Designing an antibody against an HTH arsR-type domain-containing protein

The target is an HTH arsR-type domain-containing protein from Micrococcales.

Target sequence: MVFGANPLRGAIIRLLALNPEGMTSGAIQRELNTTYQTVFRHLQEMESTGIVTSDAGEKRQGQRVIYVLDSSALRAALHGYEAYLLGG

Starting antibody Fv, numbered sequentially along each chain: VH: QVQLQQSGPEVVKPGASVKMSCKASGYTFTRYFIHWVRQKPGQGLDWIGYIWPRNGYTDYDEKFKGKATLTSDTSTSTAYMELSSLRSEDTAVYYCARDISPDPDSIFIAYWGQGTLVTVSS VL: DIVMTQSPDSLAVSLGERVTMNCKSSQSLYVAILQKNYLAWYQQKPGQSPKLLIYWASTRASGVPDRFSGSGSGTDFTLTISSVQAEDVAVYYCQQLRSLYTFGGGTKLEIK

This is the structural model for those sequences.
């Protein structure tokens, strides 16, 4: 949290890292004991940046969606952010 | 400035449907949820549901499922609510409103339209 | 379902008085991982749309005067107006946001 990182987003990423087969948003919400709508919003933002992928694409109504962390994408984003912070 | 301009008042008969609009300006429409809230005459506020214009995702309070249908048109930055099978107890002011910020944790409602009065009378 | 109960239903006070009003939820609104409460307060003046006053239980929204403050955690919350002004005549609503959205029944504030 040194960078002012969001604690819920970090927890979601950590859960997905510990569960490489993926998780549903409901499973994440229950594990973290938090609001369903905030977990969903975090997942949608991470999917839009490629940090997370899902098995349903863009159509979500009535589906059980599995979210998977792309650890390579995460590492690339963190490396890029480090470079930006250091003047690169 | 963030603005939500709602369509004008409607007078309809029982059994009819009405579709009202909420035109957004002053911000990136697809980045924020749009909520809908009912206020019956002399009464409090009832949350109806929300839509995320980016992908059309909706969620509703249980008592409005099957009654309200939320849609949006990103090309015109306009959200819509359709109310079906109207009855006299549906007479109310209906508000649209936007989240305070795009922060996923900050799901609070901050920017309100002026309301649309729907009157259902025989 | 989370039930929100506000008290009192109405009150009338003199200008300059300190006012408190209460909001109770049937379930905790505290989210431990965020260390925050999903509670908001709204002001609705006669003939106007609601206006956000307080979010995260105690954070004033932009443009809200310092005389408004929110406090509490878990299931019990308070809105305080330290010195009531004439323009504060309104109905005040609390709202839970932990499980979808539910408004309280409101507290009507009048000036004598």
């Amino acid at each position: 949290m040194v960078f002012g990182a969001n604690p819920l987003r970090g927890a979601i990423i950590r859960l997905l890292a510990l569960n490489p087969e993926g998780m549903t948003s409901g499973a994440i919400q229950r594990e973290l004991n938090t609001t369903y709508q905030t977990v969903f919003r975090h997942l949608q933002e991470m999917e839009s940046t490629g940090i997370v992928t899902s098995d349903a694409g863009e159509k979500r109504q009535g589906q059980r969606v599995i979210y998977v962390l792309d650890s390579s994408a995460l590492r690339a984003a963190l490396h890029g952010y480090e470079a930006y912070l250091l003047g690169g | 400035q963030v603005q939500l301009q709602q369509s004008g008042p409607e007078v309809v008969k029982p059994g009819a449907s009405v579709k009202m609009s909420c035109k957004a300006s002053g911000y990136t429409f697809t980045r924020y949820f749009i909520h809908w809230v009912r206020q019956k005459p002399g009464q409090g506020l009832d949350w109806i549901g929300y839509i995320w214009p980016r992908n059309g995702y909706t969620d509703y309070d249980e008592k409005f499922k099957g009654k309200a249908t939320l849609t949006s048109d990103t090309s015109t930055s306009t959200a819509y609510m359709e109310l079906s099978s109207l009855r006299s107890e549906d007479t109310a002011v209906y508000y649209c409103a936007r989240d305070i910020s795009p922060d996923p944790d900050s799901i609070f409602i901050a920017y309100w339209g002026q309301g649309t009065l729907v009157t259902v009378s025989s | 379902d989370i039930v929100m109960t506000q008290s009192p239903d109405s009150l009338a006070v003199s200008l300059g008085e300190r006012v408190t009003m209460n909001c109770k939820s049937s379930q905790s609104l505290y989210v431990a991982i965020l260390q925050k409460n999903y509670l908001a307060w709204y002001q609705q003046k006669p003939g106007q749309s609601p206006k956000l006053l307080i979010y995260w239980a105690s954070t004033r929204a932009s443009g809200v005067p310092d005389r408004f403050s929110g406090s509490g955690s878990g299931t019990d919350f308070t809105l305080t107006i330290s010195s009531v002004q004439a323009e504060d005549v309104a109905v005040y609503y609390c709202q839970q946001l932990r499980s979808l959205y539910t408004f309280g029944g409101g507290t009507k504030l009048e000036i004598k």

All structures and binding effects here are computed rather than measured, and may be mistaken.

Q: Heavy-chain P104 rests against target R41, H42 and E45, and light-chain V31 against target T34. What happens with heavy-chain P104->R and light-chain V31->H together?

A: The mutant is a far poorer predicted binder, and the starting design remains the incumbent. No reliable bound arrangement emerges. Arginine may be repelled by target R41, or the loop may need proline's rigidity, but the histidine could also be responsible.

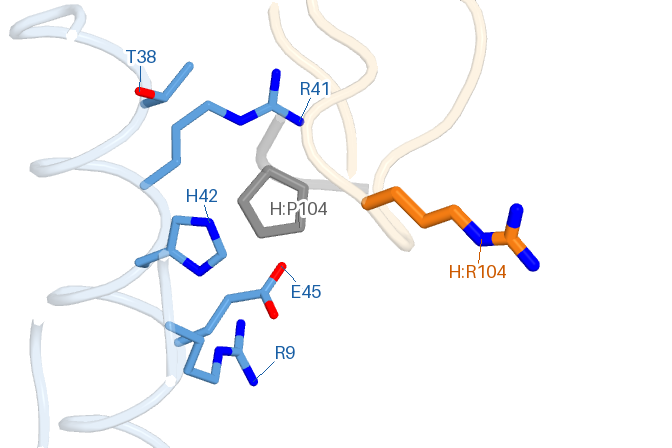
Heavy-chain P104->R overlaid on the earlier pose near target R41, H42 and E45, with the old side chain gray, the new one orange and target residues blue. The close-ups each come from a single predicted structure, whose polar contacts are dashed; some don't hold up in repeat predictions, and the text doesn't count them.

Q: Light-chain R98, in CDR-L3, hydrogen-bonds to target N33, including its backbone. How does R98->W fare?

A: It is a better predicted binder and becomes the incumbent. The tryptophan lies along target N33, T34 and T35, and light-chain Y38 gains contact with target T38. A broad ring probably suits this target loop better than hydrogen bonds that must compete with water.

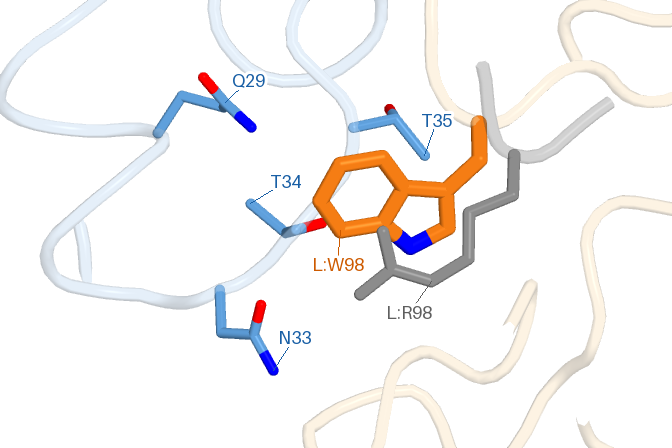
Light-chain R98->W with target Q29, N33, T34 and T35.

Q: Heavy-chain Y57, in CDR-H2, leans on target F40, while heavy-chain D99, in CDR-H3, forms a salt bridge with target R41. What comes of Y57->H with D99->E?

A: The pair gives a better predicted binder, and both substitutions are carried forward. Histidine still meets target F40, and glutamate keeps the salt bridge. The longer acid may reach the arginine more comfortably, but the unchanged contacts do not explain the gain, and neither substitution can be credited alone.

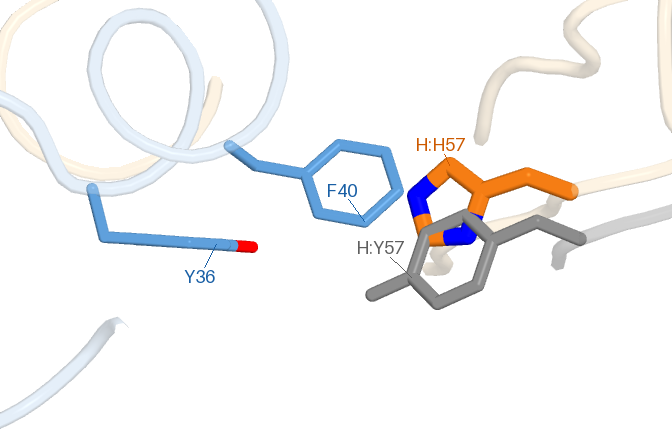
Heavy-chain Y57->H with target Y36 and F40.

Q: Heavy-chain F33, in CDR-H1, lies against target R41, and light-chain L34, in CDR-L1, grazes target P7 and L8. What about heavy-chain F33->M with light-chain L34->R?

A: This is a poorer predicted binder, so the incumbent stays. Methionine still meets target R41, and the new arginine only brushes target P7. Target R41 gains contacts with heavy-chain W52 and the backbone of heavy-chain P102, but loses heavy-chain I107. The cost may lie in giving up a flat ring or in putting charge beside a nonpolar patch.

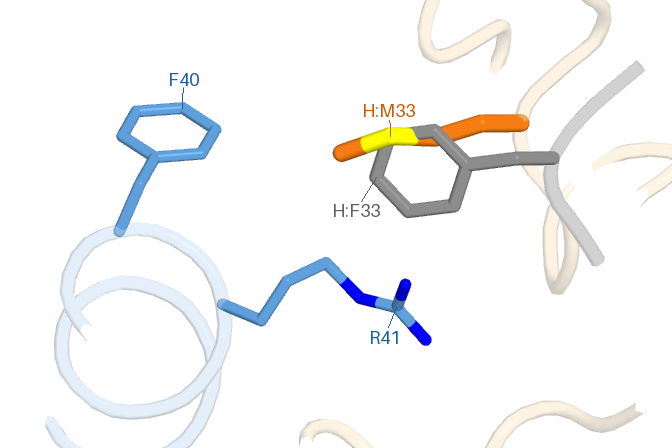
Heavy-chain F33->M with target F40 and R41.

Q: Heavy-chain D59 hydrogen-bonds to target Y36, and light-chain W98 covers target N33 through T35. What follows from heavy-chain D59->L plus light-chain W98->S?

A: A poorer predicted binder results, and neither substitution is kept. Leucine only skims target Y36, and serine hardly reaches target T35. Losing the hydrogen bond, the ring's packing or both probably outweighs a new contact between light-chain Y101 and target Q37.

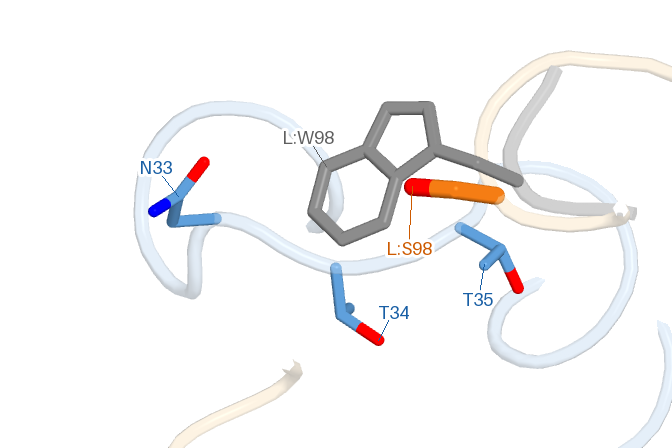
Light-chain W98->S with target N33, T34 and T35.

Q: Suppose only that tryptophan over target N33 through T35 changes. What does light-chain W98->H do?

A: It makes a poorer predicted binder, and tryptophan stays. Histidine touches target N33 and T35 only lightly, and heavy-chain I107 loses its contact with target R41. A small, polar ring seems unable to cover this loop adequately.

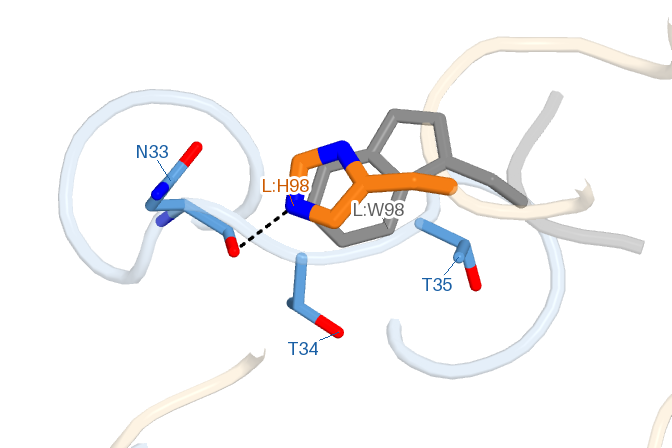
Light-chain W98->H with target N33, T34 and T35.

Q: In CDR-L3, light-chain L97 makes a backbone hydrogen bond with target Q37, and light-chain Y101 brushes target Q37 and R41. How do L97->N and Y101->I fare together?

A: The mutant is a poorer predicted binder and is set aside. Asparagine loses that bond and merely grazes target T35, while isoleucine finds no lasting contact. Target R41 trades heavy-chain I107 for heavy-chain W52 and the backbone of heavy-chain R31. The original side chains may hold CDR-L3 in place, so even a backbone bond could depend on them.

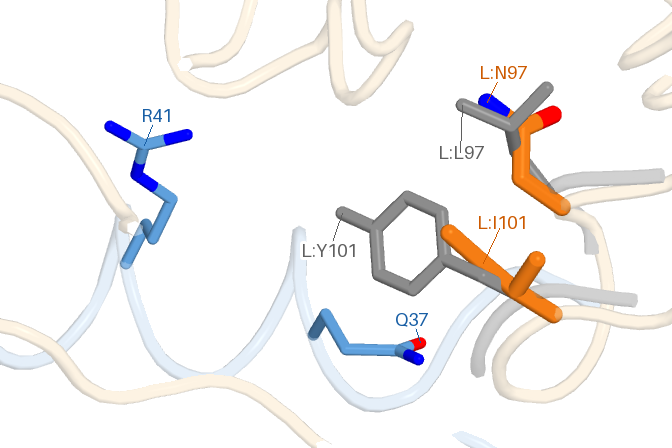
Light-chain L97->N and Y101->I with target Q37 and R41.

Q: Heavy-chain N55, in CDR-H2, makes only glancing contact with target Q44 in the incumbent. What is the effect of N55->S?

A: Predicted binding is about the same, and the incumbent stays. Serine has no persistent contact with the target, which suggests that the asparagine's light touch contributes little.

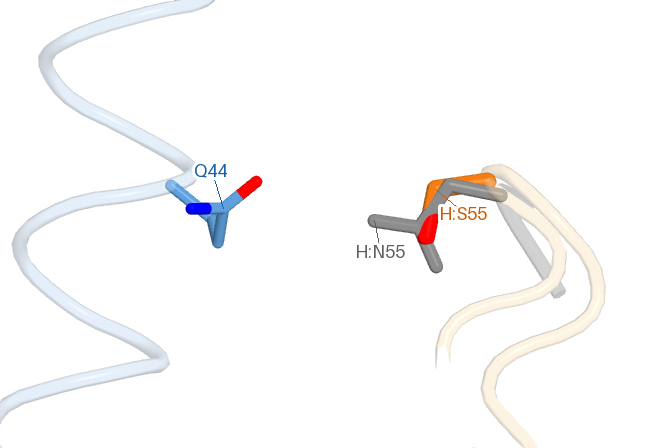
Heavy-chain N55->S with target Q44.

Q: Heavy-chain I107, in CDR-H3, sits against Q37, T38 and R41 on a target helix. What does I107->Y bring?

A: The mutant is a far better predicted binder and takes over as the incumbent. Tyrosine lies against target Q37 and R41 and hydrogen-bonds to target T35. Target Q37 also gains a hydrogen bond from heavy-chain Y50 and packing from light-chain Y101. Light-chain L34 settles on target L8, although light-chain W98 leaves target N33. A ring tipped with a hydroxyl appears to fit this polar surface while helping its neighbors seat.

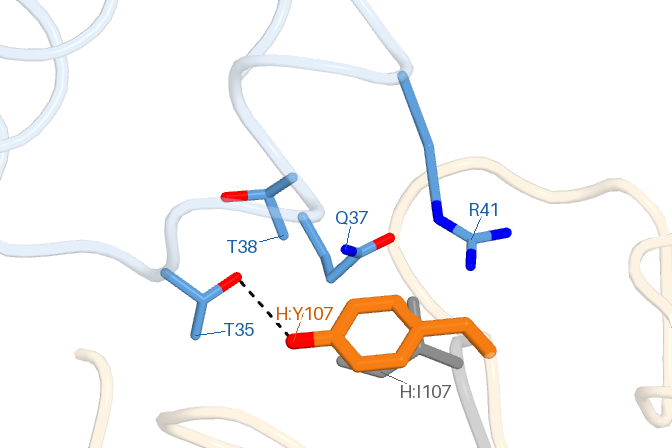
Heavy-chain I107->Y with target T35, Q37, T38 and R41.

Q: Heavy-chain E99 pairs its negative charge with target R41. Where does E99->W lead?

A: It leads to a far poorer predicted binder, so glutamate is retained. The antibody can no longer be placed on the target with confidence. Tryptophan cannot form the salt bridge, and its bulk probably crowds the space around target R41.

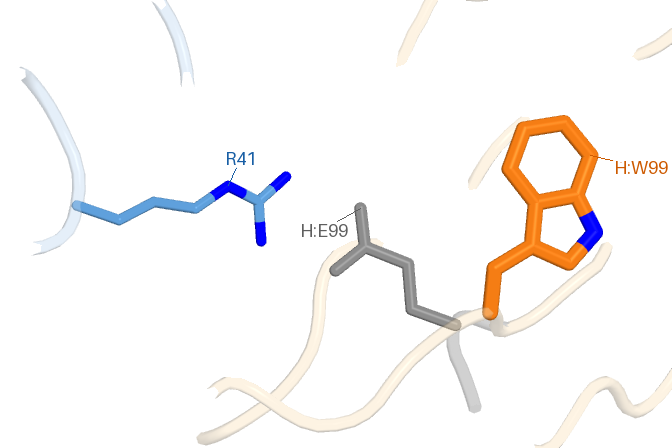
Heavy-chain E99->W overlaid on the earlier pose, with target R41.

Q: Heavy-chain P102 grazes target E45, while heavy-chain Y107 bonds to target T35 and lies against target Q37 and R41. What happens with P102->K and Y107->K?

A: The incumbent stands, as this is a far poorer predicted binder. Heavy-chain K102 still only grazes target E45, and heavy-chain K107 meets target T38 and R41 without the bond to T35. The neighboring contacts that arrived with tyrosine disappear. Positive charge near target R41 may add to the cost, though the two substitutions cannot be separated.

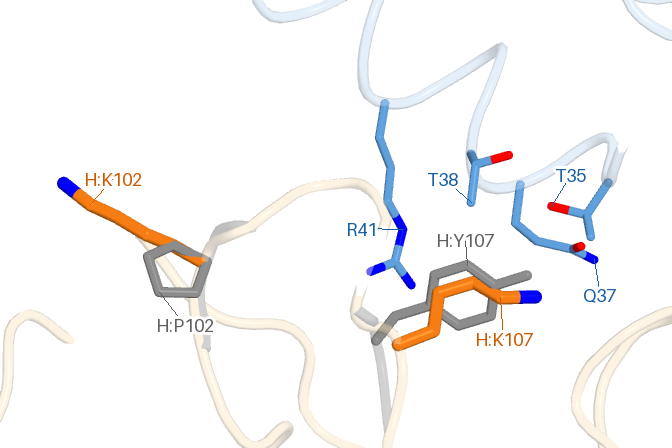
Heavy-chain Y107->K and P102->K with target T35, Q37, T38 and R41.

Q: Take heavy-chain Y107 alone, with its contacts to target T35, Q37 and R41. How does Y107->W compare?

A: It is a far poorer predicted binder and is dropped. Tryptophan contacts target Q37, T38 and R41 and hydrogen-bonds to T38, with further hydrogen bonds appearing elsewhere. Yet the bond to target T35 is gone, and target Q37 loses heavy-chain Y50 and light-chain Y101. The larger ring probably disturbs a fit that the new bonds cannot replace.

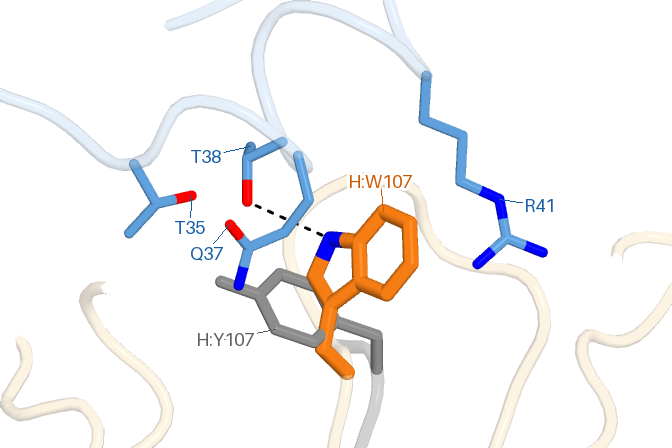
Heavy-chain Y107->W with target T35, Q37, T38 and R41.

Q: Heavy-chain Y107 spans target T35, Q37 and R41, and light-chain W98 covers target T34 and T35. What if heavy-chain Y107->I is combined with light-chain W98->Y?

A: The result is a far poorer predicted binder, and neither is kept. Isoleucine meets target T38 and R41, the new tyrosine bonds to target N33 and rests on T35, and light-chain L34 leaves target L8. Undoing the earlier gain at heavy-chain 107 plausibly explains much of this, but the light-chain substitution's share is unknown.

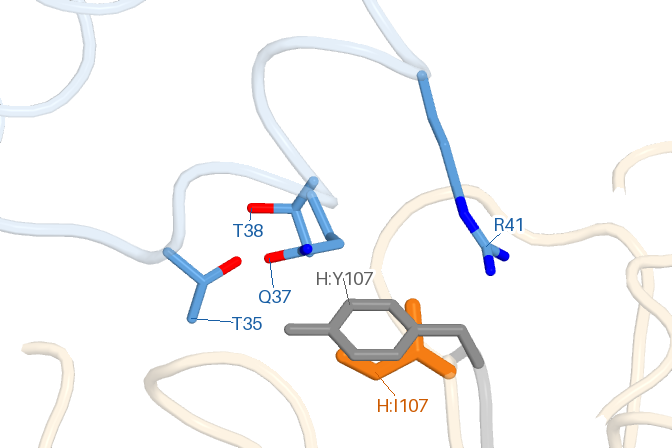
Heavy-chain Y107->I with target T35, Q37, T38 and R41.

Q: Heavy-chain D105, in CDR-H3, hydrogen-bonds to target N6 and H42. What comes of D105->V?

A: Valine makes a far poorer predicted binder, so aspartate stays. The new side chain touches target T38 but can form neither bond, and light-chain L34 loses target L8. This spot apparently needs a hydrogen-bond acceptor more than it needs nonpolar contact.

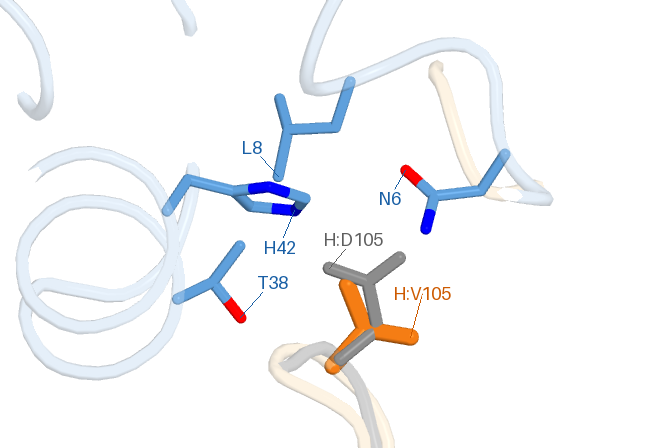
Heavy-chain D105->V with target N6, L8, T38 and H42.

Q: Light-chain W98 lies over target T34 and T35. How does W98->F fare?

A: It is a comparable predicted binder, and the incumbent keeps tryptophan. Phenylalanine rests on target T35 alone. Given the earlier histidine result, a sizable nonpolar ring against that threonine may be most of what this position needs.

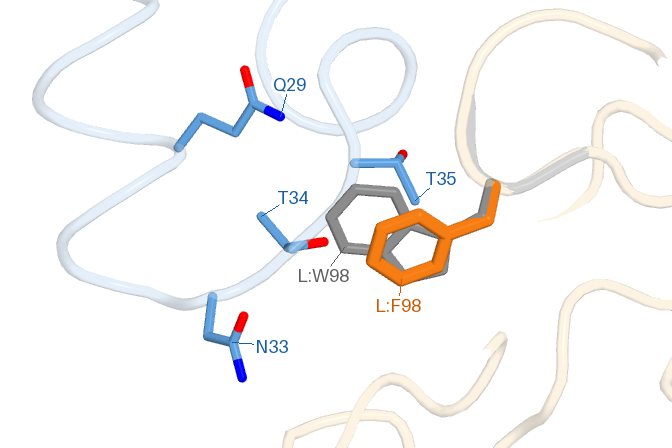
Light-chain W98->F with target Q29, N33, T34 and T35.

Q: Heavy-chain Y107 offers a hydrogen bond to target T35 and packing to target Q37 and R41. What does Y107->R do?

A: This mutant is a far poorer predicted binder, and tyrosine remains. Arginine bonds to target T35 and T38 and touches Q37, but no longer lies against target R41. The supporting contacts of heavy-chain Y50 and light-chain L34 and Y101 that came with tyrosine are lost. Bonding to target T35 thus seems insufficient without a neutral ring of suitable size.

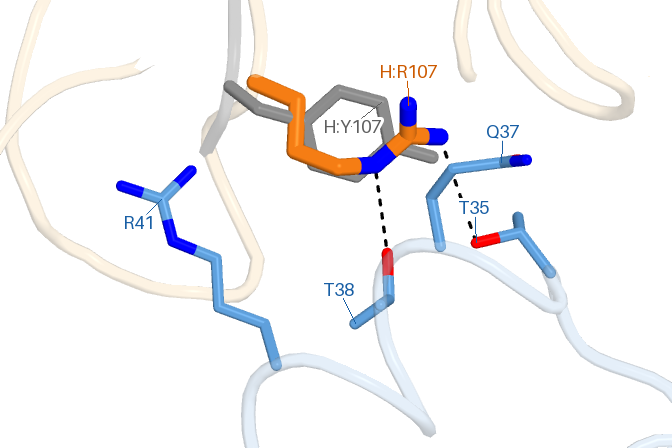
Heavy-chain Y107->R with target T35, Q37, T38 and R41.

Q: Heavy-chain N55 still just brushes target Q44. What does N55->S do now that heavy-chain Y107 is present?

A: Predicted binding is again essentially unchanged, and asparagine stays. Serine makes no stable target contact, and a new hydrogen bond from light-chain Y101 to target Q37 brings no evident benefit.

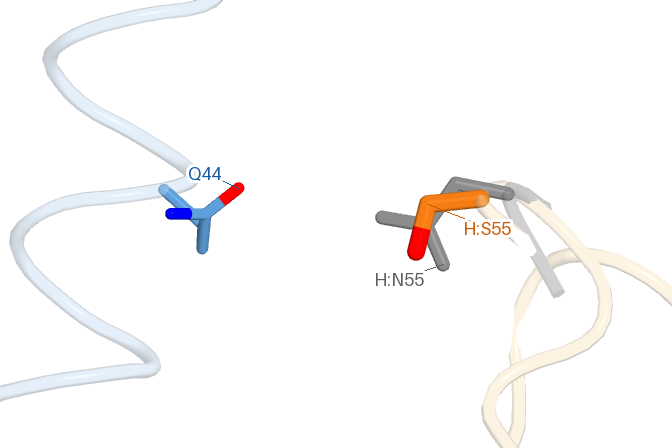
Heavy-chain N55->S with target Q44.

The best design overall is this incumbent, which carries heavy-chain Y57->H, D99->E and I107->Y with light-chain R98->W. It is a far better predicted binder than the start, and its interface is modelled with confidence.

Final design: VH: QVQLQQSGPEVVKPGASVKMSCKASGYTFTRYFIHWVRQKPGQGLDWIGYIWPRNGHTDYDEKFKGKATLTSDTSTSTAYMELSSLRSEDTAVYYCAREISPDPDSYFIAYWGQGTLVTVSS VL: DIVMTQSPDSLAVSLGERVTMNCKSSQSLYVAILQKNYLAWYQQKPGQSPKLLIYWASTRASGVPDRFSGSGSGTDFTLTISSVQAEDVAVYYCQQLWSLYTFGGGTKLEIK

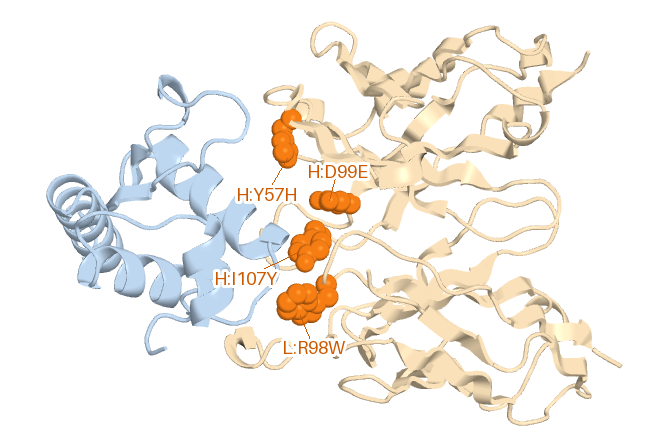
The whole final complex, with the target pale blue, the binder pale orange and side chains that differ from the start as orange spheres.

The predictions favor an interface centered on CDR-H3. Heavy-chain 107 does best as tyrosine, reaching target T35 while lying against Q37 and R41. Heavy-chain 99 calls for an acid to pair with target R41, and heavy-chain 105 for an acceptor such as aspartate facing target N6 and H42. Light-chain 98 suits tryptophan or phenylalanine over target T35.

Around this core, heavy-chain F33 and P104 flank target R41, heavy-chain W52 and H57 meet target F40, heavy-chain Y50 and light-chain Y101 hold target Q37, and light-chain I33 and L34 cover target L8, though their individual contributions are not isolated. Heavy-chain 55 accepts asparagine or serine.

The predictions disfavor hydrophobic replacements for the acids at heavy-chain 99 and 105, small polar residues at light-chain 98, and positive charge or a larger ring at heavy-chain 107, even when new hydrogen bonds come with them.